# Side-chain swaps in a nanobody directed at a BrnT family toxin

A methionine on a strand of the target, the last of a leucine-isoleucine-methionine run, marked a nonpolar patch in a site otherwise rich in charged residues. The target was a BrnT family toxin from Spirochaetia, possibly a single domain of it, and the binder was a 125-residue nanobody. All structures and effects on binding were computed, not measured.

Target sequence: MIKFEWDNNKNLINIKKHKISFEDAIYVFSDKNALIMKDEEHSDYEDRFITMGNIKRKFIIVVVHTDRTKNSNEEVIRIISARYATKNEINQYYNRGNHE

Starting design: QVQLQESGGGLVQAGGSLRLSCTTSGFTSSINALSWFRQAPGEEREFVGAIFVSGSTGYYADSVKGRFTISRDNAKNTFYLQMNSLKTEDTAVYYCAASTSKMITLTSPDYYDYWGQGTQVTVSS

The predicted pose of the binder on its target:
């Protein structure tokens, strides 16, 4: 079971700045073709990741999040930020294997 | 060169447990992700689970969540798959795989550059 969490104030800032709510951003984790990268800046407590994928079968977004497993049955993803992908990132998503 | 060698496969009764090992060798510092895939006869390779080398979070296929656990022993360069509550549908050849790509689709075999030879797991009823 995956649980999603976030700071409500960060969600409001993200909506104002990027025009994406975290409620919409979590659908990136339903994209089986999403690209995932480990963010090399580590927290003391949790792994941080960048996930790029499709939402609403139309938009490519980039989500910064943590991911921790409480046990093999539970996973908690904390959403930190979400934005629309750049042109180059969209190209990377559709042309997987053509870029580093 | 990265080389992968699986071990620990065998015959087990349904409901039982088995632990697979994958030993990594060679230029392992280039590895960013390690994964297990499995393949039953006549089927395509199926994602089982993965971990980033620098992280502690395991990713699992829905069919194995709650039953399988991935772990690493960095001192031994060994990557494990602990399989509990085994079912007959878990019968397959299990492969260890490694990716050097920074950004990957964890579930896609195309992102894994190095593969072991496989180890058979057979679950009898």
């Amino acid at each position: 079971m995956i649980k999603f969490e976030w700071d409500n104030n960060k969600n409001l800032i993200n909506i104002k700045k990027h025009k994406i709510s975290f409620e919409d951003a979590i659908y990136v984790f339903s994209d089986k073709n999403a690209l995932i990268m480990k963010d090399e800046e580590h927290s003391d407590y949790e792994d941080r990741f960048i996930t790029m994928g499709n939402i609403k079968r139309k938009f490519i977004i980039v989500v910064v999040h943590t991911d921790r497993t409480k046990n093999s049955n539970e996973e908690v993803i904390r959403i930190i930020s979400a934005r629309y992908a750049t042109k180059n990132e969209i190209n990377q998503y559709y042309n997987r294997g053509n870029h580093e | 060169q990265v080389q992968l060698q699986e071990s620990g496969g065998g015959l087990v009764q349904a409901g039982g447990s088995l632990r697979l090992s994958c030993t990594t060798s060679g230029f392992t510092s280039s590895i960013n992700a390690l994964s297990w895939f499995r393949q039953a006869p006549g089927e395509e390779r199926e994602f089982v689970g993965a971990i980033f080398v620098s992280g502690s979070t395991g990713y699992y296929a829905d069919s194995v969540k709650g039953r399988f656990t991935i772990s690493r022993d960095n001192a031994k360069n060994t990557f494990y798959l602990q399989m509990n509550s085994l079912k007959t549908e878990d019968t397959a050849v299990y492969y260890c795989a490694a990716s050097t790509s920074k950004m990957i689709t964890l579930t896609s075999p195309d992102y894994y550059d190095y593969w072991g030879q496989g180890t058979q797991v057979t679950v009898s009823s």

Residues were numbered sequentially along each chain, not by an antibody scheme. In the binder's CDR2 loop, Phe52 lay against target Ile36, Lys38 and Phe49, Ser56 hydrogen-bonded to target Asp47, and Thr57 and Tyr59 to target Asp67. In CDR3, Met103 through Leu106 ran alongside target residues 33 to 37, while Tyr111 rested on target Leu35 and Arg96. Each candidate was made from the best design so far, called the working design, and compared with it.

(1) Binder Ser56 was swapped to Ala and Lys102 to Asn. In silico, affinity declined sharply relative to the starting design. Ser56 had bonded through its backbone to target Asp47, and Lys102 had only grazed target Ile36 and Met37. The candidate could not be placed reliably on the target, and those modest contacts did not explain the loss.

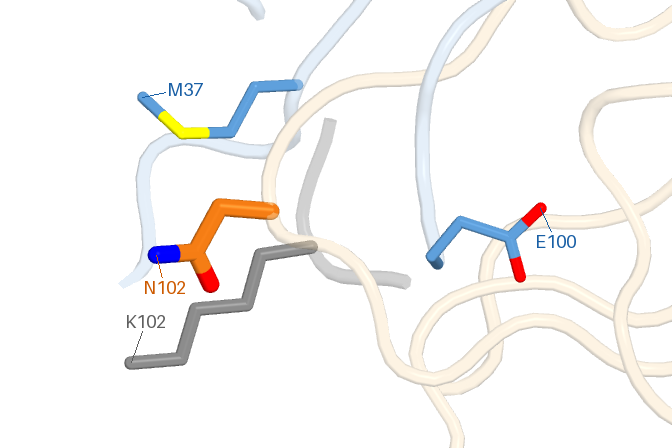
Binder Lys102 to Asn beside target Met37 and Glu100, with the old side chain gray, the new one orange and target residues blue. Each close-up shows one of several predicted models, with close polar atoms joined by dashes; the discussion ignores those that don't recur across predictions.

(2) Given binder Met103 to Trp in CDR3, the model expected improved binding. Methionine had contacted target Leu35, Met37 and Met52. Tryptophan kept these and added target Ile36, Ile50 and Gln92, so its broad ring probably covered the nonpolar patch more fully. Binder Lys102 also settled against target Met37, although binder Thr57 lost its bond to the target Asp67 backbone. The swap was carried forward.

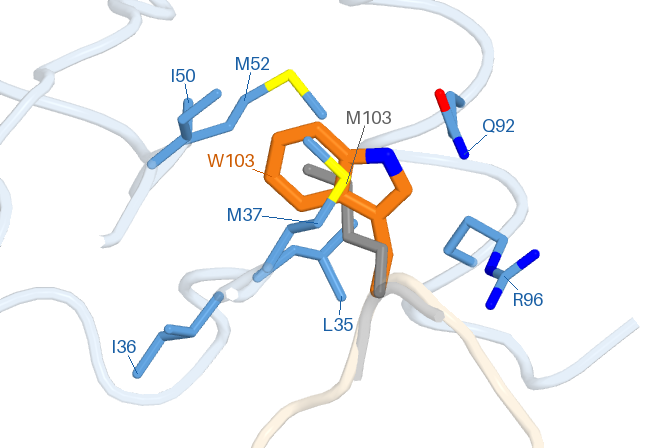
Binder Met103 to Trp among target Leu35, Ile36, Met37, Ile50, Met52 and Gln92.

(3) Binder Ser54 to Lys, in CDR2, probably made no real difference to predicted affinity. Serine's hydrogen bond to target Glu40 gave way to packing and a salt bridge with the same residue. Charged groups give up favorable contact with water when they pair, which may explain the even trade. Ser54 was retained.

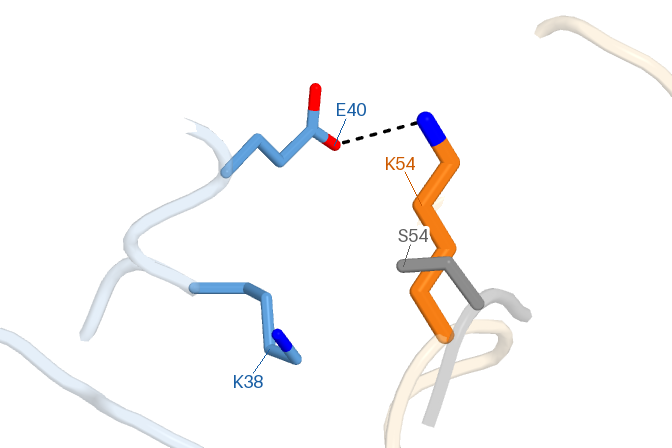
Binder Ser54 to Lys beside target Lys38 and Glu40.

(4) After Ser56 to His in CDR2 and Ile104 to Leu in CDR3, the binder was predicted to hold the target more tightly than the working design did. Both positions kept their backbone hydrogen bonds, to target Asp47 and Ile36 respectively, and binder Leu106 regained contact with target Ile36. Such bonds can survive a change of side chain, but they did not reveal which swap helped. Both swaps were adopted.

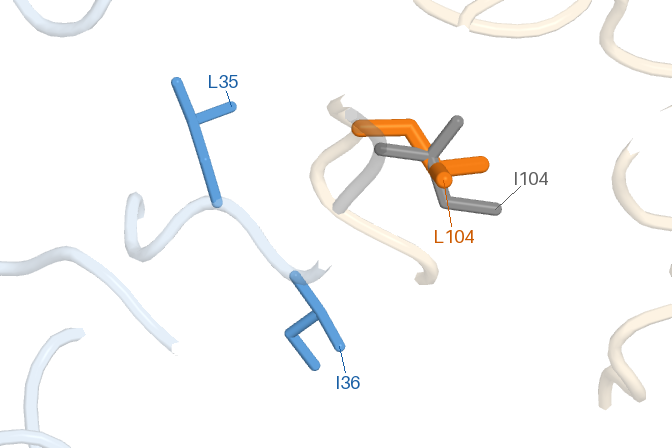
Binder Ile104 to Leu alongside target Leu35 and Ile36.

(5) Binder Tyr111 to Val, in CDR3, appeared to leave computed affinity far lower. Tyrosine had lain against target Leu35, Arg96 and His99 and hydrogen-bonded to the Arg96 backbone. Valine, short and without a polar tip, made no lasting contact and presumably could not span the gap. A new bond from binder Trp103 to target Gln92 did not compensate, and Tyr111 stayed.

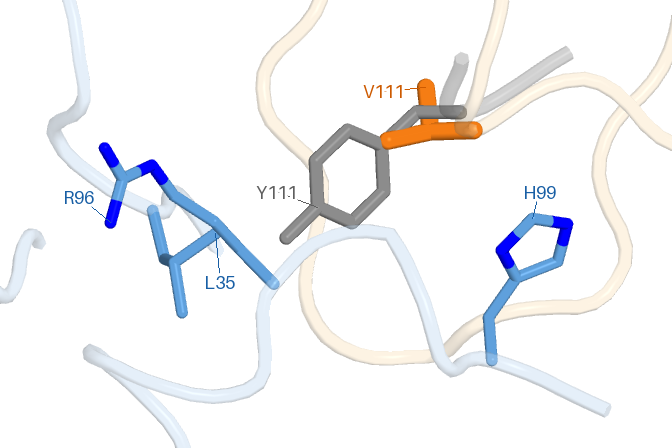
Binder Tyr111 to Val near target Leu35, Arg96 and His99.

(6) A candidate with binder Lys102 to Glu and Trp103 to Met was built from the working design. It was modelled as much the weaker binder and was set aside. Methionine gave up target Ile36, Ile50 and Gln92, Glu102 only brushed target Ile36 and Met37, and binder Tyr59 lost its bond to target Asp67. Removing the ring was a plausible cause, given candidate 2, but the swaps were not separated here.

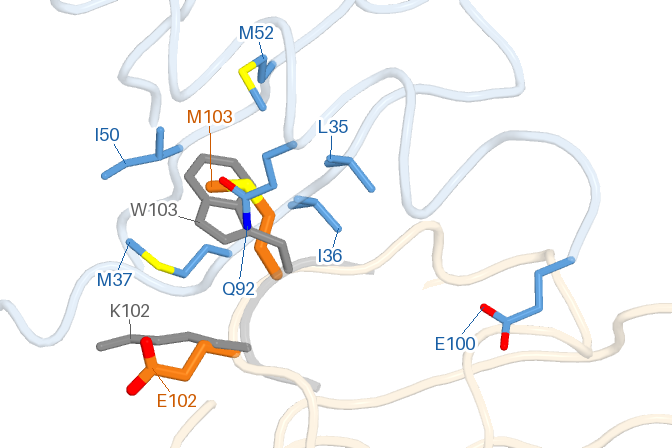
Binder Trp103 to Met and Lys102 to Glu near target Leu35, Ile36, Met37, Ile50, Met52 and Gln92.

(7) With binder Ser54 to Ala and Thr100 to Val, affinity declined in silico, and neither swap was kept. Alanine still touched target Lys38 but had no hydroxyl to offer target Glu40. Binder position 100, in CDR3, made no persistent contact in either form, while the bond from binder Tyr111 moved from the backbone of target Arg96 to that of Gly97. The missing Glu40 bond was a likely, though unisolated, cause.

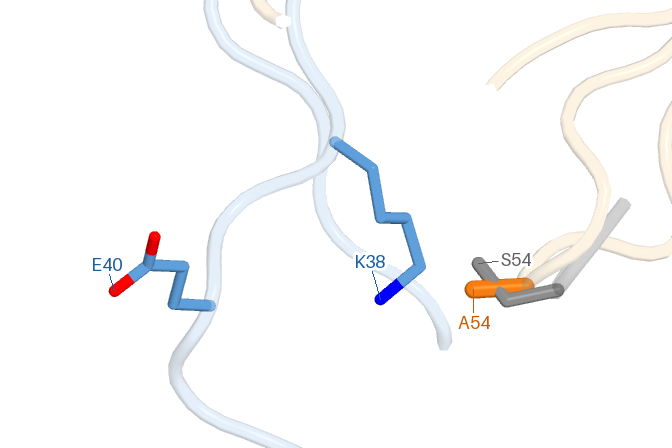
Binder Ser54 to Ala beside target Lys38 and Glu40.

(8) Given binder Phe52 to Arg and Ser54 to Arg, the model expected greatly diminished binding. No dependable bound structure emerged, and the pair was dropped. Phenylalanine had sat against target Ile36, Lys38 and Phe49, and serine had bonded to target Glu40. Two long cations probably suited neither the nonpolar surface nor the neighboring lysine.

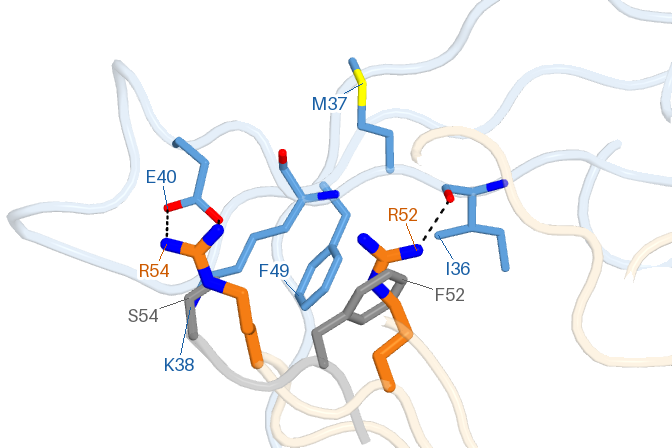
Binder Phe52 to Arg and Ser54 to Arg near target Ile36, Lys38, Glu40 and Phe49.

(9) For binder Ser101 to Gln and Leu106 to Phe, both in CDR3, the prediction was probably no real change. Serine had only skimmed target His99, and glutamine found no regular partner. Phenylalanine lay on target Ile36 as leucine had, suggesting that either nonpolar group could serve. Binder Phe52 gained target Met37, while binder Tyr111 lost its bond to the target Arg96 backbone. The working design stood.

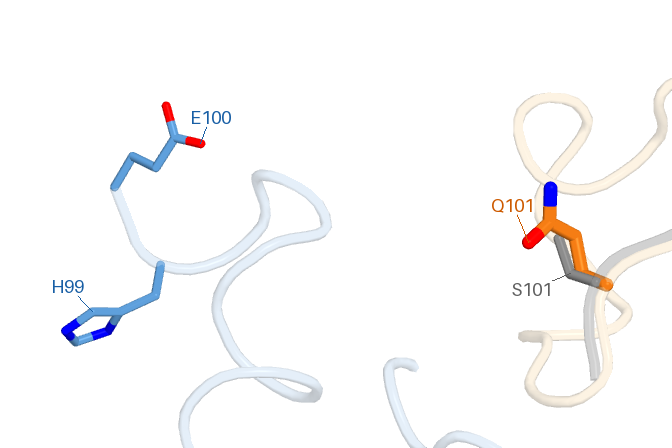
Binder Ser101 to Gln near target His99 and Glu100.

(10) After Phe52 to Trp and Leu106 to Met, the binder was predicted to hold the target more loosely. Tryptophan kept target Ile36, Lys38 and Phe49 and added Met37, whereas the flexible methionine lost leucine's contact with target Ile36. That loss or a poorer fit of the larger ring could have been responsible. Neither swap was retained.

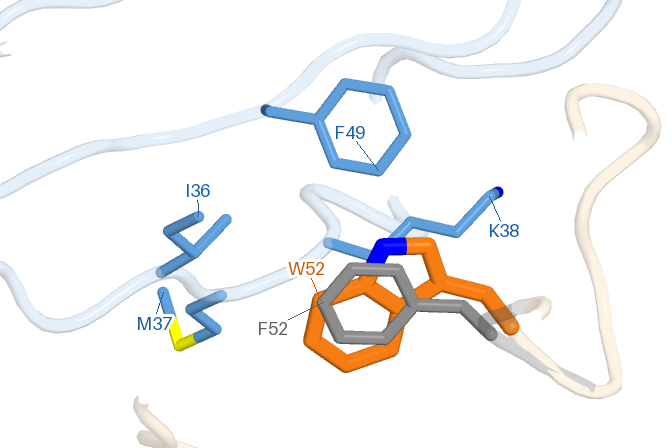
Binder Phe52 to Trp against target Ile36, Met37, Lys38 and Phe49.

(11) Binder Tyr59 to His in CDR2 and Lys102 to Glu in CDR3 appeared to leave computed affinity higher. Histidine stayed on target Phe49 without tyrosine's bond to target Asp67, and glutamate lay on target Met37 as lysine had. Binder Phe52 gained packing with target Met37, and binder Thr57 with target Asp47. The loops may have seated better, though neither swap could be credited alone. Both entered the working design.

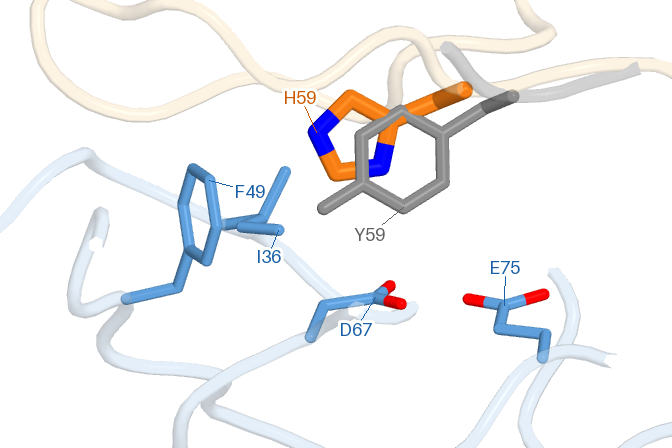
Binder Tyr59 to His near target Ile36, Phe49, Asp67 and Glu75.

(12) Binder Phe52 to Trp was then built alone into the new working design. It was modelled as a far weaker binder and was discarded. The ring kept target Ile36, Lys38 and Phe49 but lost Met37. Binder His59 and Leu106 also parted from target Phe49 and Ile36 respectively, and binder Thr105 lost its bond to the target Asn33 backbone. The extra bulk apparently disturbed both loops.

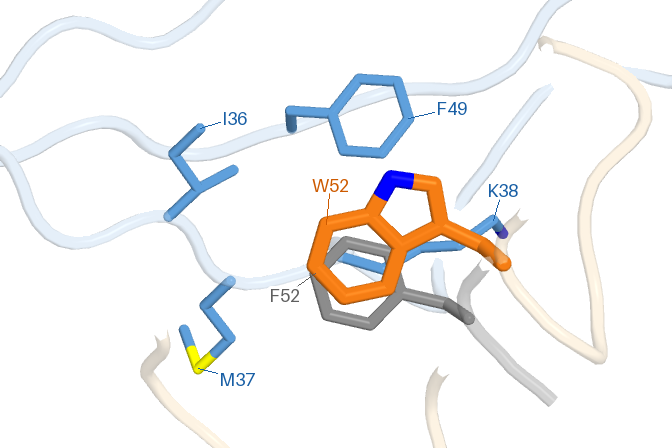
Binder Phe52 to Trp with target Ile36, Met37, Lys38 and Phe49.

(13) With binder Gly55 to Ala and Thr57 to Arg in CDR2, in silico affinity was on par with the working design. Alanine reached target Lys38, and arginine formed a salt bridge with target Asp67 and touched Thr69. The backbone bond to target Asp47 remained, but threonine's side-chain bond to it and its packing with target Asp47, Phe49 and Asp67 were lost. Gains and losses seemed to cancel, and the swaps were not taken up.

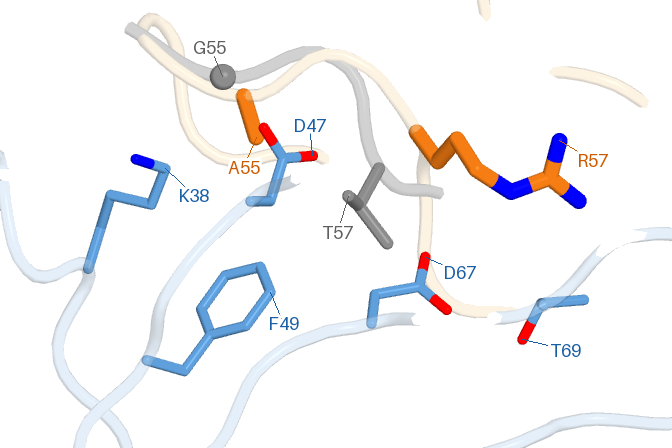
Binder Thr57 to Arg and Gly55 to Ala among target Lys38, Asp47, Phe49, Asp67 and Thr69.

(14) Given binder Ser54 to Tyr, the model expected diminished binding. The bond to target Glu40 disappeared, and the ring made only glancing contact with target Lys38. Tyrosine also carries a hydroxyl, but probably held it too far out to reach the carboxylate as serine or a flexible lysine could. Serine remained.

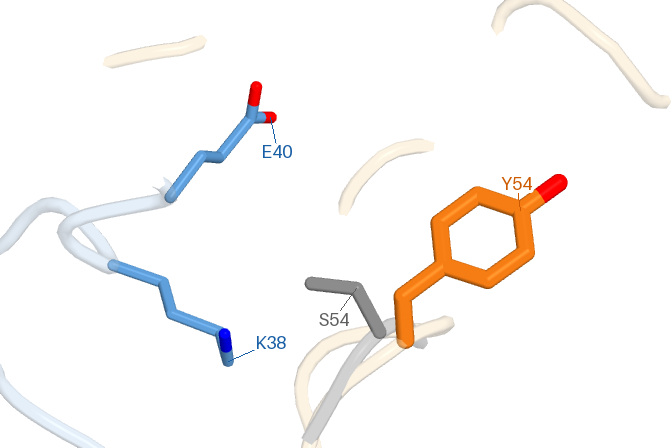
Binder Ser54 to Tyr beside target Lys38 and Glu40.

(15) Binder Phe52 to Tyr with Tyr111 to Arg probably brought a large loss in predicted affinity. The complex could not be modelled with confidence, and the candidate was dropped. One swap added a hydroxyl to a ring that had faced target Ile36, Met37 and Phe49, and the other put a positive charge where tyrosine had met target Leu35 and Arg96. Either could have been unfavorable.

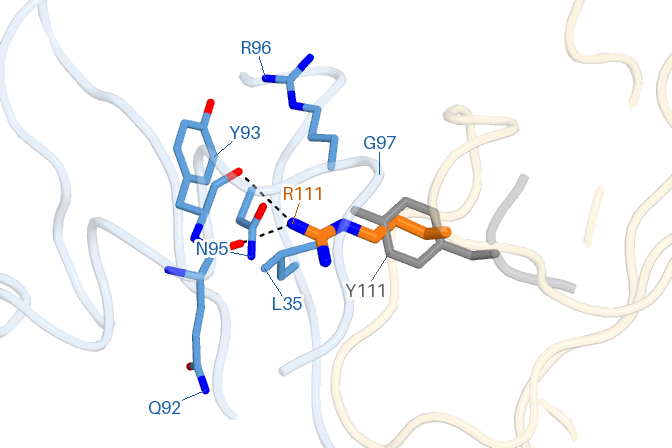
Binder Tyr111 to Arg near target Leu35, Gln92, Arg96 and Gly97.

(16) After His59 to Ile and Tyr111 to Gln, the binder was predicted to hold the target about as tightly as before. Isoleucine only grazed target Ile36, Phe49 and Asp67. Glutamine lost the ring's packing and the bond to target Gly97, yet still bonded to the target Arg96 backbone. Set beside valine in candidate 5, this suggested that a longer, neutral polar side chain could stand in for tyrosine. The working design was unchanged.

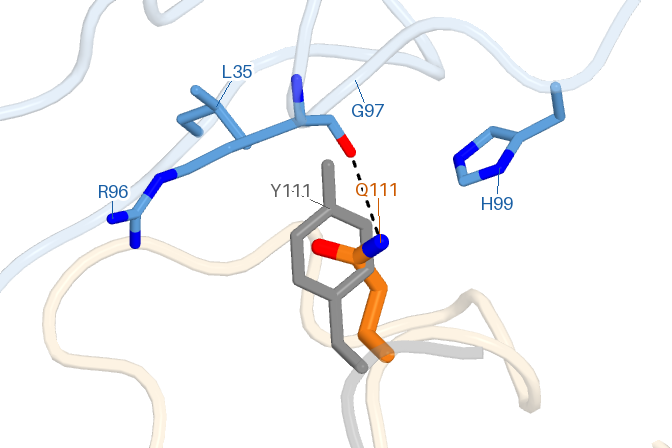
Binder Tyr111 to Gln near target Leu35, Arg96, Gly97 and His99.

(17) Binder Leu106 to Gly and Tyr111 to Met appeared to leave computed affinity much lower, with no reliable placement on the target. Glycine removed the side chain that had covered target Ile36 and may have loosened CDR3. Methionine lacked a donor for tyrosine's bonds to the backbone of target Arg96 and Gly97. Their shares of the loss were unknown, and both were discarded.

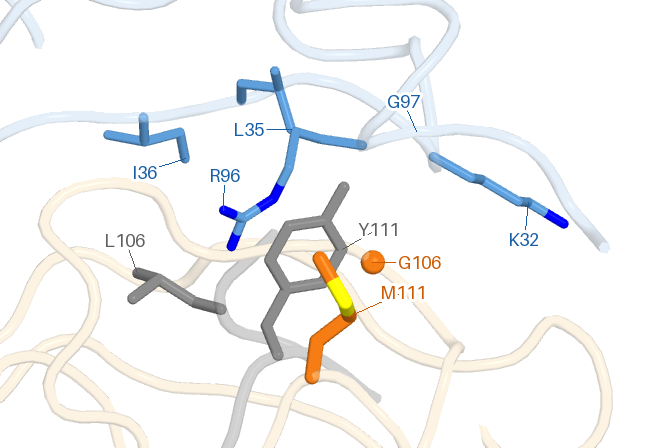
Binder Tyr111 to Met and Leu106 to Gly near target Leu35, Ile36, Arg96 and Gly97.

(18) The candidate built with binder Gly55 to Tyr and Tyr111 to Val was modelled as by far the weaker binder and was set aside. Its position on the target was uncertain. Valine had already been costly alone, so any further harm from a bulky ring where glycine had skimmed target Lys38 and Asp47 could not be judged.

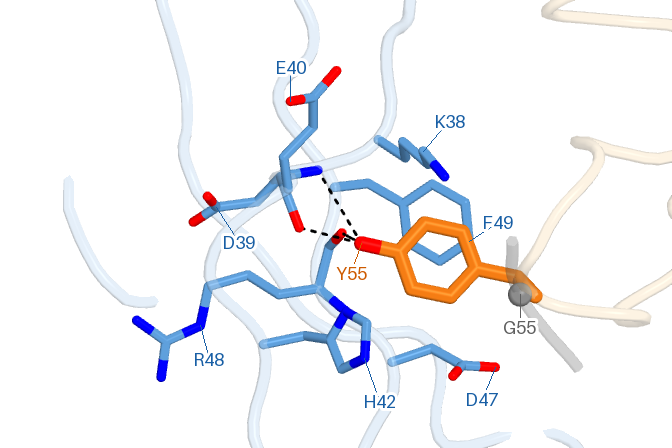
Binder Gly55 to Tyr among target Lys38, Glu40, Asp47 and Phe49.

(19) With binder Ser54 to Leu and Trp103 to Tyr, affinity declined steeply in silico, and no trustworthy complex was obtained. Leucine could not hydrogen-bond to target Glu40, and the smaller tyrosine ring, with its hydroxyl, may have matched target Leu35, Met37, Ile50 and Met52 less well. Neither swap was isolated or kept.

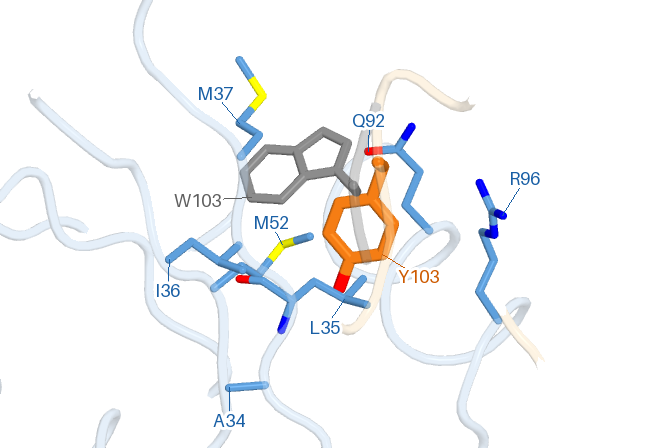
Binder Trp103 to Tyr, laid onto the earlier design's pose, near target Leu35, Ile36, Met37 and Met52.

The best design overall was candidate 11, which carried Ser56 to His, Tyr59 to His, Lys102 to Glu, Met103 to Trp and Ile104 to Leu. Its predicted binding was far better than that of the starting design, and its interface was modelled with moderate confidence.

Final design: QVQLQESGGGLVQAGGSLRLSCTTSGFTSSINALSWFRQAPGEEREFVGAIFVSGHTGHYADSVKGRFTISRDNAKNTFYLQMNSLKTEDTAVYYCAASTSEWLTLTSPDYYDYWGQGTQVTVSS

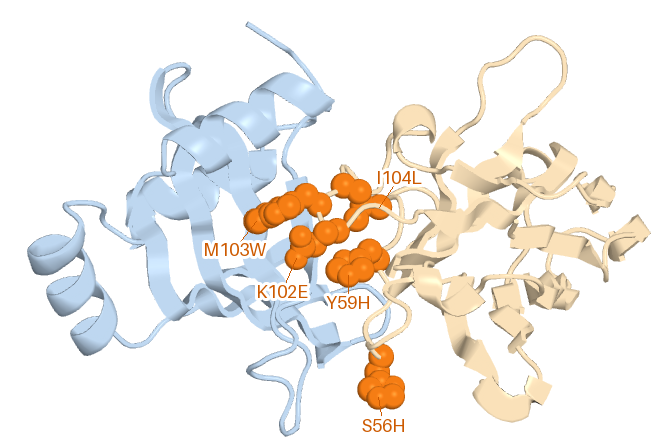
The whole final complex, with the target pale blue, the binder pale orange and side chains that differ from the start as orange spheres.

The predictions favored a binder that covered the target's Leu35 to Lys38 strand with two aromatic residues of particular sizes. Binder position 103 did best with tryptophan, reaching target Ile50 and Met52, and position 52 with phenylalanine, reaching target Phe49. Binder Leu104 and Thr105 supplied hydrogen bonds to the target backbone, and leucine or phenylalanine at binder position 106 covered target Ile36.

Around this core, the predictions favored a donor able to reach target Glu40 from binder position 54, either serine or lysine. At binder position 111 they favored tyrosine, or possibly glutamine, extending to the backbone at target Arg96. Binder Thr57 engaged target Asp47, and framework Lys65 formed an untested salt bridge with target Glu75. Binder His56 with Leu104, and His59 with Glu102, were supported only as pairs.

The clearest binder swaps to avoid, each tested alone, were Phe52 to Trp, Ser54 to Tyr and Tyr111 to Val. Every candidate that replaced Phe52 or Trp103 was predicted to bind more weakly, and those whose new side chains formed salt bridges with target Glu40 or Asp67 brought no predicted gain.